Q: An aspartate sits in a loop just ahead of a helix on the target, a Trm112 family protein from Pirellulaceae. What sequences are involved?

Target: MIDEKLLKWVRCPITGQNLHPADDSLLTALNEKISAGDLRDRSDQLVGESLQGGLVSENAEYLYPVRGGIPSLVADAAIELGD

Starting nanobody: EVQLVESGGGVVQPGGSLRLSCVASRITVPISYIAWYRQTPGNQRDWLATISPKGTKTYADSVKGRFTVSRDNAKNTVYLQMNSLRPEDTALYYCRDHSGRYWGQGTLVTVSS

Folding the sequences together gives this model.
Amino acid sequence: MIDEKLLKWVRCPITGQNLHPADDSLLTALNEKISAGDLRDRSDQLVGESLQGGLVSENAEYLYPVRGGIPSLVADAAIELGD
Amino acid sequence: EVQLVESGGGVVQPGGSLRLSCVASRITVPISYIAWYRQTPGNQRDWLATISPKGTKTYADSVKGRFTVSRDNAKNTVYLQMNSLRPEDTALYYCRDHSGRYWGQGTLVTVSS
Repeated sequence: MIDEKLLKWVRCPITGQNLHPADDSLLTALNEKISAGDLRDRSDQLVGESLQGGLVSENAEYLYPVRGGIPSLVADAAIELGD
Repeated sequence: EVQLVESGGGVVQPGGSLRLSCVASRITVPISYIAWYRQTPGNQRDWLATISPKGTKTYADSVKGRFTVSRDNAKNTVYLQMNSLRPEDTALYYCRDHSGRYWGQGTLVTVSS
């Protein structure tokens, strides 16, 4: 899990908003799509590795993968929620 | 997949209050991240507030302190309580979940004397 203290220092690279840990139910739903080969990031690349966590923008439009406690905080790695 | 329907709009005087409702049509599907937006003619939709399944609430600076988002799981409904309304809050208000497909008709809020 990502250290909660780090969350106050990181921002969504697309919106500038604060980021919050994703709820487990969202991660489960996204990981089902990953397993089915149905999830792509903003660079239109298949997300092939399951998510151990995620950081969600305040408007809930973007999720950034967290793997091994390390977030992928770049616009191209974002998963657009609601597509 | 959750579908959301907005209601509760109306005409109010400046300084007044309204509570908007966002009802999920599929009761057995957990409410995920639900966000409120508003739109005036000729402009993009502006994000206002979000509530997570765990109840984490976030707000745009323009409405912080005046608007409160909340959820009633028993009714599968998310609310936007709007206080201290101003003429510039006049807009069509939408809710959206993280599945994102649904932009309904919205519910109109008019703030005028």

A: That aspartate is target Asp23, met by binder Tyr33 in CDR1 and by Pro53 and Lys54 in CDR2. Binder Tyr37, Trp47, Thr50 and Thr58 meet the target loop from Glu58 to Glu61, while CDR3 reaches target Gly82. Numbering is sequential along each chain, with no antibody scheme. All structures and effects on binding here are computed, not measured.

Q: Does the binder bind better with Tyr33Val and Thr58Phe?

A: No, it is predicted to bind worse. Binder Tyr33 hydrogen-bonds to the backbone of target Asp23 and rests against Leu26 and Ala60, while binder Thr58 bonds to the target's Glu58 backbone. Neither replacement has a hydroxyl, which may matter, but the variant has no reliable pose to inspect.

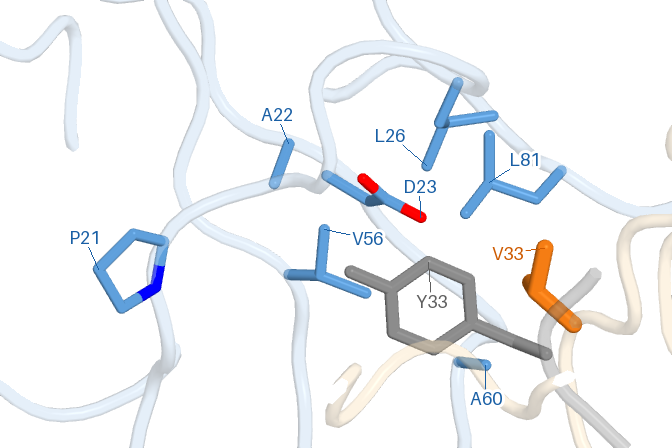
Tyr33Val near target Asp23, Leu26 and Ala60, with the old side chain gray, the new one orange and target residues blue. In every panel, a dashed line is a polar contact in that particular model; only those that persist from model to model count as bonds in the text.

Q: Tyr33Thr, Ser52Thr and Arg101Gly: good idea or bad idea?

A: Bad idea; predicted binding drops. Binder Ser52 only grazes target Asp23, and Arg101 only grazes Gly82. Threonine at 33 probably lacks tyrosine's reach, though the docking is uncertain and the mutations cannot be separated.

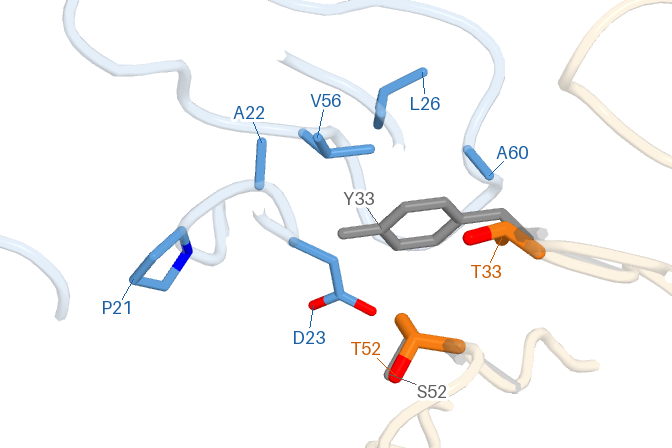
Tyr33Thr and Ser52Thr laid onto the earlier pose, near target Asp23, Leu26 and Ala60.

Q: Is Thr50Asp with Ser52Gly and Arg96Thr enhancing, neutral or detrimental?

A: Detrimental in the prediction, with no dependable pose. Binder Thr50 hydrogen-bonds to the backbone of target Glu58, and Arg96 in CDR3 lies near Glu61. Adding an acid and removing a base plausibly suits this acidic surface poorly.

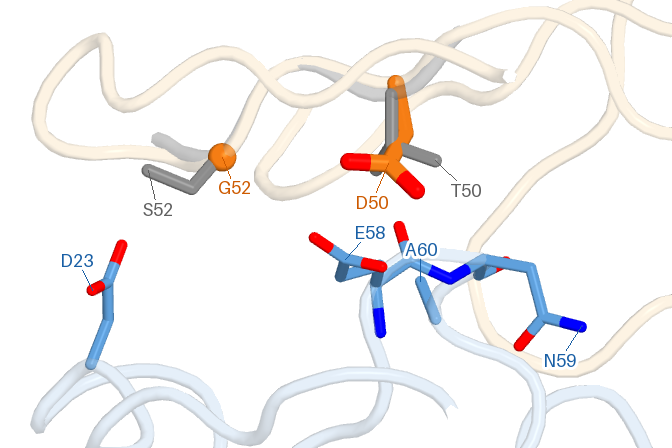
Thr50Asp and Ser52Gly laid onto the earlier pose, near target Asp23 and Glu58.

Q: Does Tyr33Trp alone hold the target more firmly than the running best?

A: No, less firmly as modelled, and its placement is unclear. Tryptophan is aromatic but bulkier and lacks the hydroxyl, so the spot among target Asp23, Leu26 and Ala60 seems to need more than just a ring.

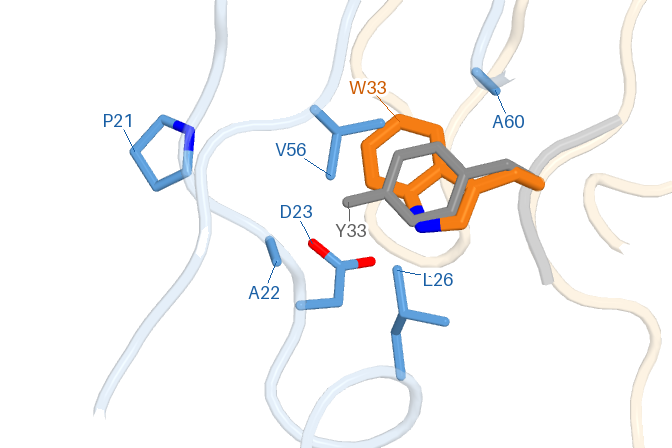
Tyr33Trp laid onto the earlier pose, near target Asp23, Leu26 and Ala60.

Q: Would Lys54Asp make a stronger or weaker candidate?

A: Weaker, the prediction suggests. Binder Lys54 lies against target Asp23 and bonds to it through its own backbone. Aspartate could keep that bond in principle, so charge repulsion is a likelier cause, though no settled pose confirms it.

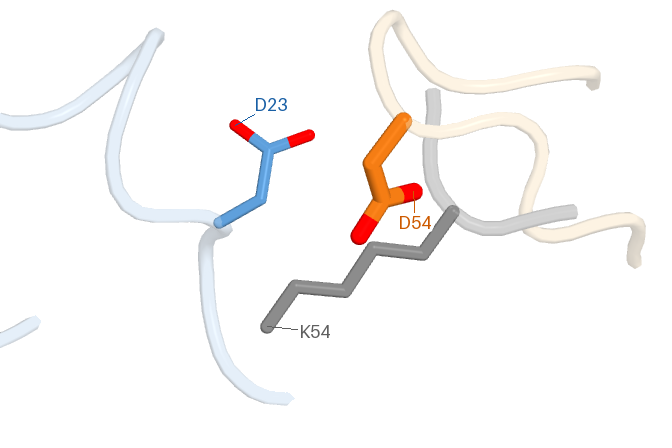
Lys54Asp beside target Asp23.

Q: Is binding better with Ser52Ala, Arg96Leu and Gly100Lys?

A: No, computed binding is worse and the pose is uncertain. The original binder residues only brush the target, Ser52 at Asp23, Arg96 at Glu61 and Gly82, and Gly100 at Gly82. Such faint contacts don't explain the drop.

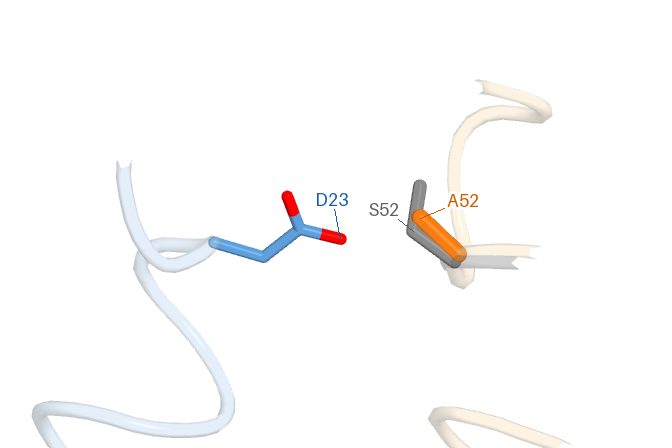
Ser52Ala laid onto the earlier pose, beside target Asp23.

Q: His98Gln with Arg101Gly: good or bad for binding?

A: Good; predicted affinity rises sharply, and this becomes the running best. Binder Gln98 keeps histidine's main-chain bond with target Gly82, adds a hydrogen bond to the Asn59 backbone and nestles against Ala60. Its flexible amide seems suited to that loop. Gly101 still just skims Gly82, and binder Ile31 gains a backbone bond to target Ser25. The contacts point toward Gln98, but this trial doesn't isolate it.

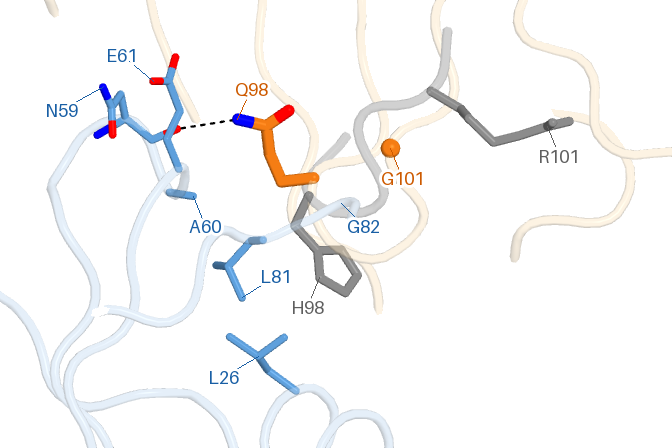
His98Gln and Arg101Gly near target Asn59, Ala60 and Gly82.

Q: How would you classify Tyr33Val, Lys54Glu and Gly100Asp?

A: Strongly detrimental by prediction, with no trustworthy pose. The variant gives up binder Tyr33, which now also bonds to the side chain of target Asp23. It also puts acids beside Asp23 and near target Gly82. Lost contacts and repulsion could both contribute.

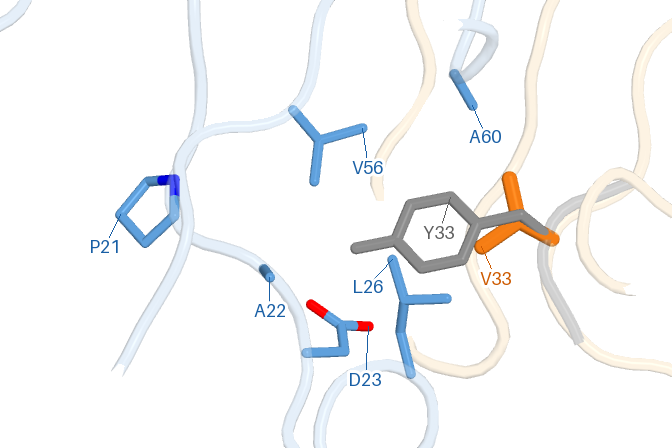
Tyr33Val laid onto the earlier pose, near target Asp23, Leu26 and Ala60.

Q: Do Ser52Asn and Arg96Trp give a firmer hold than the running best?

A: No, the modelled hold is far weaker, and the binder finds no clear position. Binder Ser52 sits at the edge of target Asp23, and Arg96 at the edge of Glu61, Leu81 and Gly82. Crowding or the lost positive charge might be responsible.

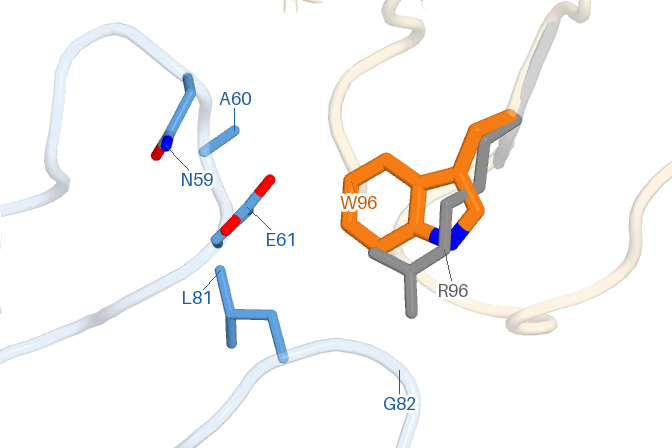
Arg96Trp laid onto the earlier pose, near target Glu61, Leu81 and Gly82.

Q: Is a variant with Pro53Ser, Thr56Arg and Gly100Asn stronger or weaker?

A: Stronger as predicted, and it becomes the running best. Binder Pro53 merely leaned on target Asp23, whereas serine offers a backbone NH and a hydroxyl, and bonds to Asp23 and Ser25. Binder Thr56 had no consistent contact, but the longer arginine lies against target His20 and hydrogen-bonds to it. Asn100 stays marginal at Gly82. Binder Gln98 adds a bond to the target's Ala60 backbone, while Ile31 loses its bond to Ser25. The CDR2 changes look useful, though neither is tested alone.

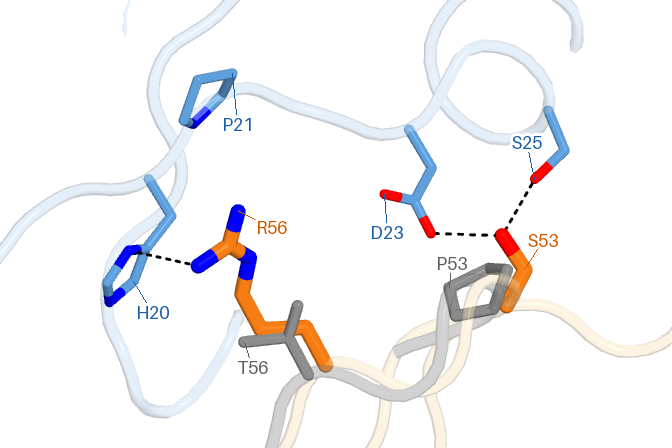
Pro53Ser and Thr56Arg near target His20, Asp23 and Ser25.

Q: Does Tyr33Trp improve binding in this new background?

A: No, predicted binding is far worse, without a credible pose. Binder Tyr33 bonds to both the backbone and side chain of target Asp23 while touching Leu26 and Ala60. Tryptophan apparently cannot reproduce that fit.

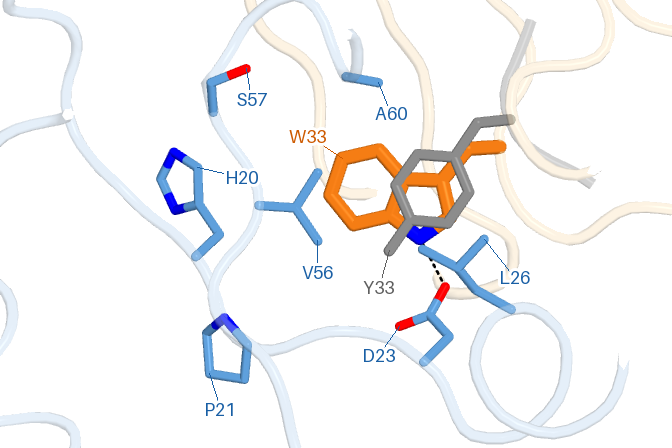
Tyr33Trp near target Asp23, Leu26 and Ala60.

Q: Ser52His: good idea or bad?

A: Bad; computed binding falls. Binder Ser52 now hydrogen-bonds to target Asp23, but histidine hardly reaches it in any useful way, and binder Tyr33 loses its bond to the Asp23 side chain. A small hydroxyl probably fits here better than a ring.

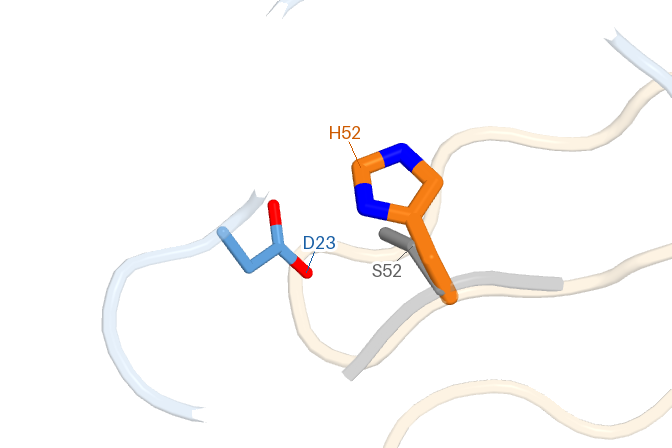
Ser52His beside target Asp23.

Q: Are Arg56Tyr and Arg96Ser enhancing, neutral or detrimental?

A: Highly detrimental in the model, and the pose is unresolved. Binder Arg56 engages target His20, and Arg96 now bonds to the target's Leu81 backbone. The variant removes both long, positive donors, so either loss could matter.

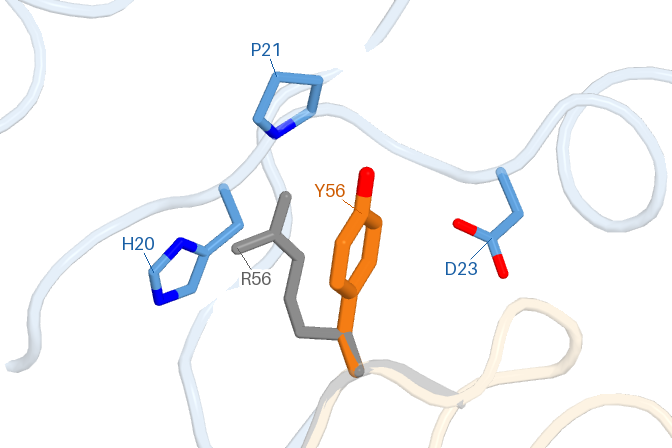
Arg56Tyr laid onto the earlier pose, near target His20 and Asp23.

Q: Does Ser99Val leave the target more firmly bound?

A: Yes, more firmly by prediction, and it joins the running best. Binder Ser99 only skirted target Leu26, Lys33 and Gly82, while valine forms a main-chain bond with Gly82. Its branched side chain favors an extended backbone, which may align CDR3 for that pairing. The gain comes even though binder Tyr33 loses its bond to the Asp23 side chain.

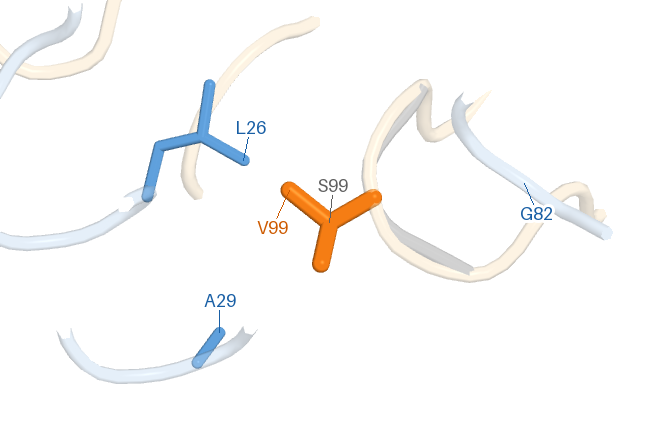
Ser99Val near target Leu26, Ala29 and Gly82.

Q: Would Arg96Gly be a stronger or weaker candidate?

A: Much weaker, as computed. Glycine loses arginine's bond to the backbone of target Leu81, and binder Val99 loses its pairing with Gly82. A new salt bridge from binder framework Arg45 to target Glu61 doesn't compensate. This lone mutation suggests that Arg96 helps hold CDR3 in place, consistent with the earlier trials that replace it.

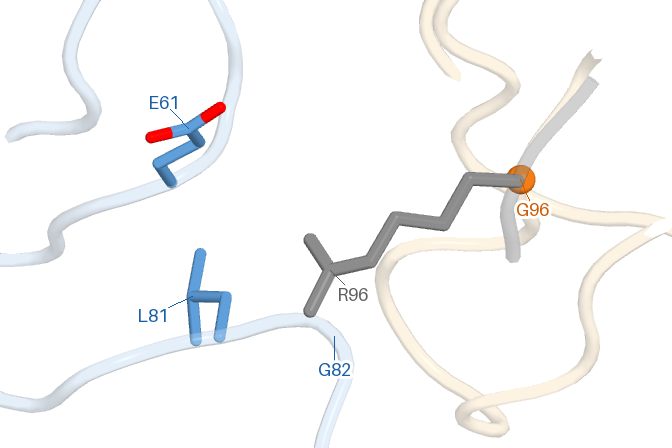
Arg96Gly near target Glu61, Leu81 and Gly82.

Q: Does the binder do better with Ser53Asn, Arg56Lys and Gln98Asp?

A: No, it is predicted to do far worse, with no convincing pose. Binder Ser53 bonds to target Asp23 and Ser25, Arg56 to His20, and Gln98 to the Asn59 and Ala60 backbone. Aspartate's side chain cannot donate to backbone carbonyls and brings a negative charge near target Glu61, but the other mutations may share the blame.

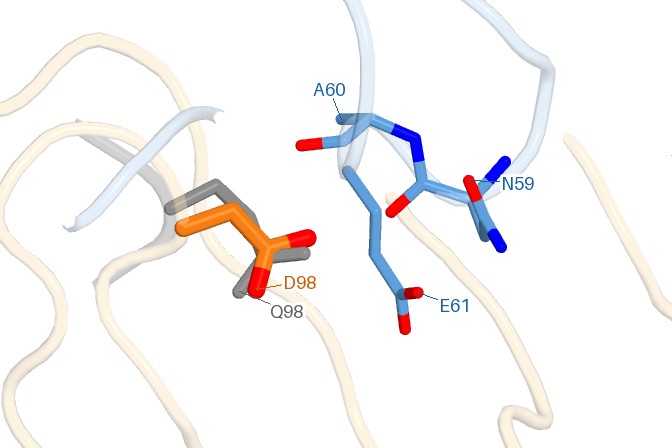
Gln98Asp laid onto the earlier pose, near target Asn59, Ala60 and Glu61.

Q: Asn100Pro: good or bad for binding?

A: Bad; predicted affinity drops steeply. Binder Asn100 scarcely contacts target Gly82, and proline only brushes Gly82 and Asp83. Next door, however, binder Val99 loses its main-chain bond with Gly82 and settles against target Leu81. Proline's rigid ring probably bends CDR3 out of alignment.

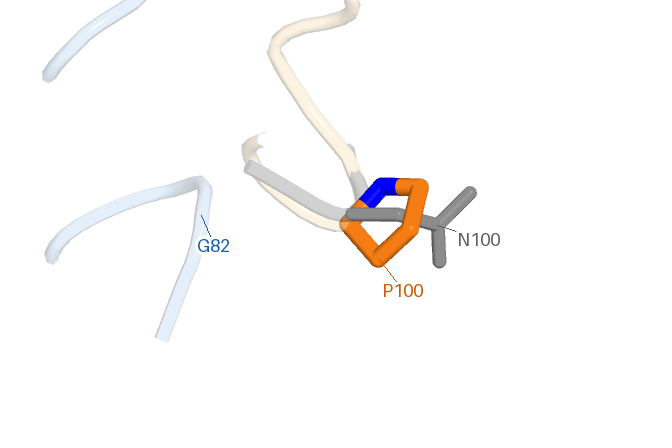
Asn100Pro beside target Gly82.

Q: How do Thr58Glu and Gly101Leu classify?

A: Strongly detrimental, by prediction. The binder's new Glu58 gains a hydrogen bond to target His20, but loses threonine's bond to the backbone of target Glu58 and sits close to that like charge. Binder Leu101 and Arg96 press on target Gly82, while Arg96 loses its bond to Leu81, and Gln98 and Val99 lose theirs to Gly82. Repulsion and a displaced CDR3 are both plausible causes.

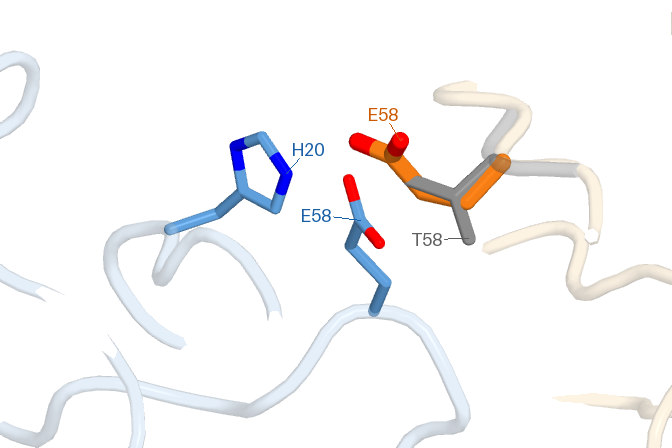
Thr58Glu near target His20 and Glu58.

Q: Which design comes out best overall?

A: The one carrying Pro53Ser, Thr56Arg, His98Gln, Ser99Val, Gly100Asn and Arg101Gly. It is predicted to bind far better than the start, with a confidently modelled interface.

Final nanobody: EVQLVESGGGVVQPGGSLRLSCVASRITVPISYIAWYRQTPGNQRDWLATISSKGRKTYADSVKGRFTVSRDNAKNTVYLQMNSLRPEDTALYYCRDQVNGYWGQGTLVTVSS

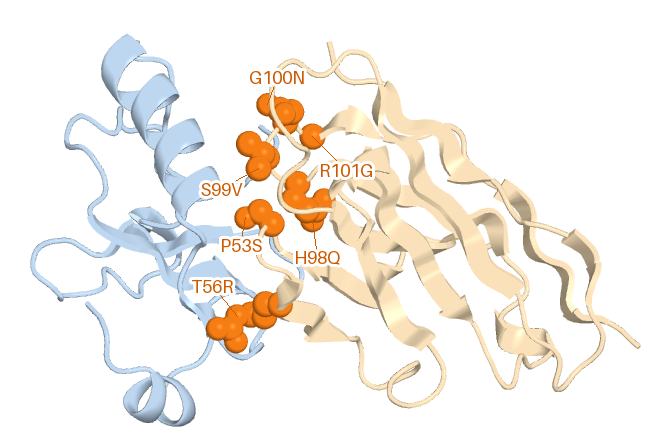
The whole final complex, with the target pale blue, the binder pale orange and side chains that differ from the start as orange spheres.

Q: What does this target want from a binder?

A: The predictions favor hydrogen-bond donors around target Asp23 and Ser25: tyrosine at binder 33, which also covers Leu26 and Ala60, small hydroxyls at 52 and 53, and lysine over an acid at 54. Binder Arg56 reaches target His20, and Thr50 and Thr58 bond to the target's Glu58 backbone. Framework Tyr37 and Trp47 also meet that loop, though neither is varied.

In CDR3, they favor a long donor, Arg96, for the backbone of target Leu81, a neutral amide at 98 for Asn59 and Ala60, and Val99 pairing its main chain with Gly82. They disfavor replacing Tyr33 or Arg96, a ring at 52, proline at 100 and new acids facing this acidic site, although most of those acids are tested only alongside other mutations.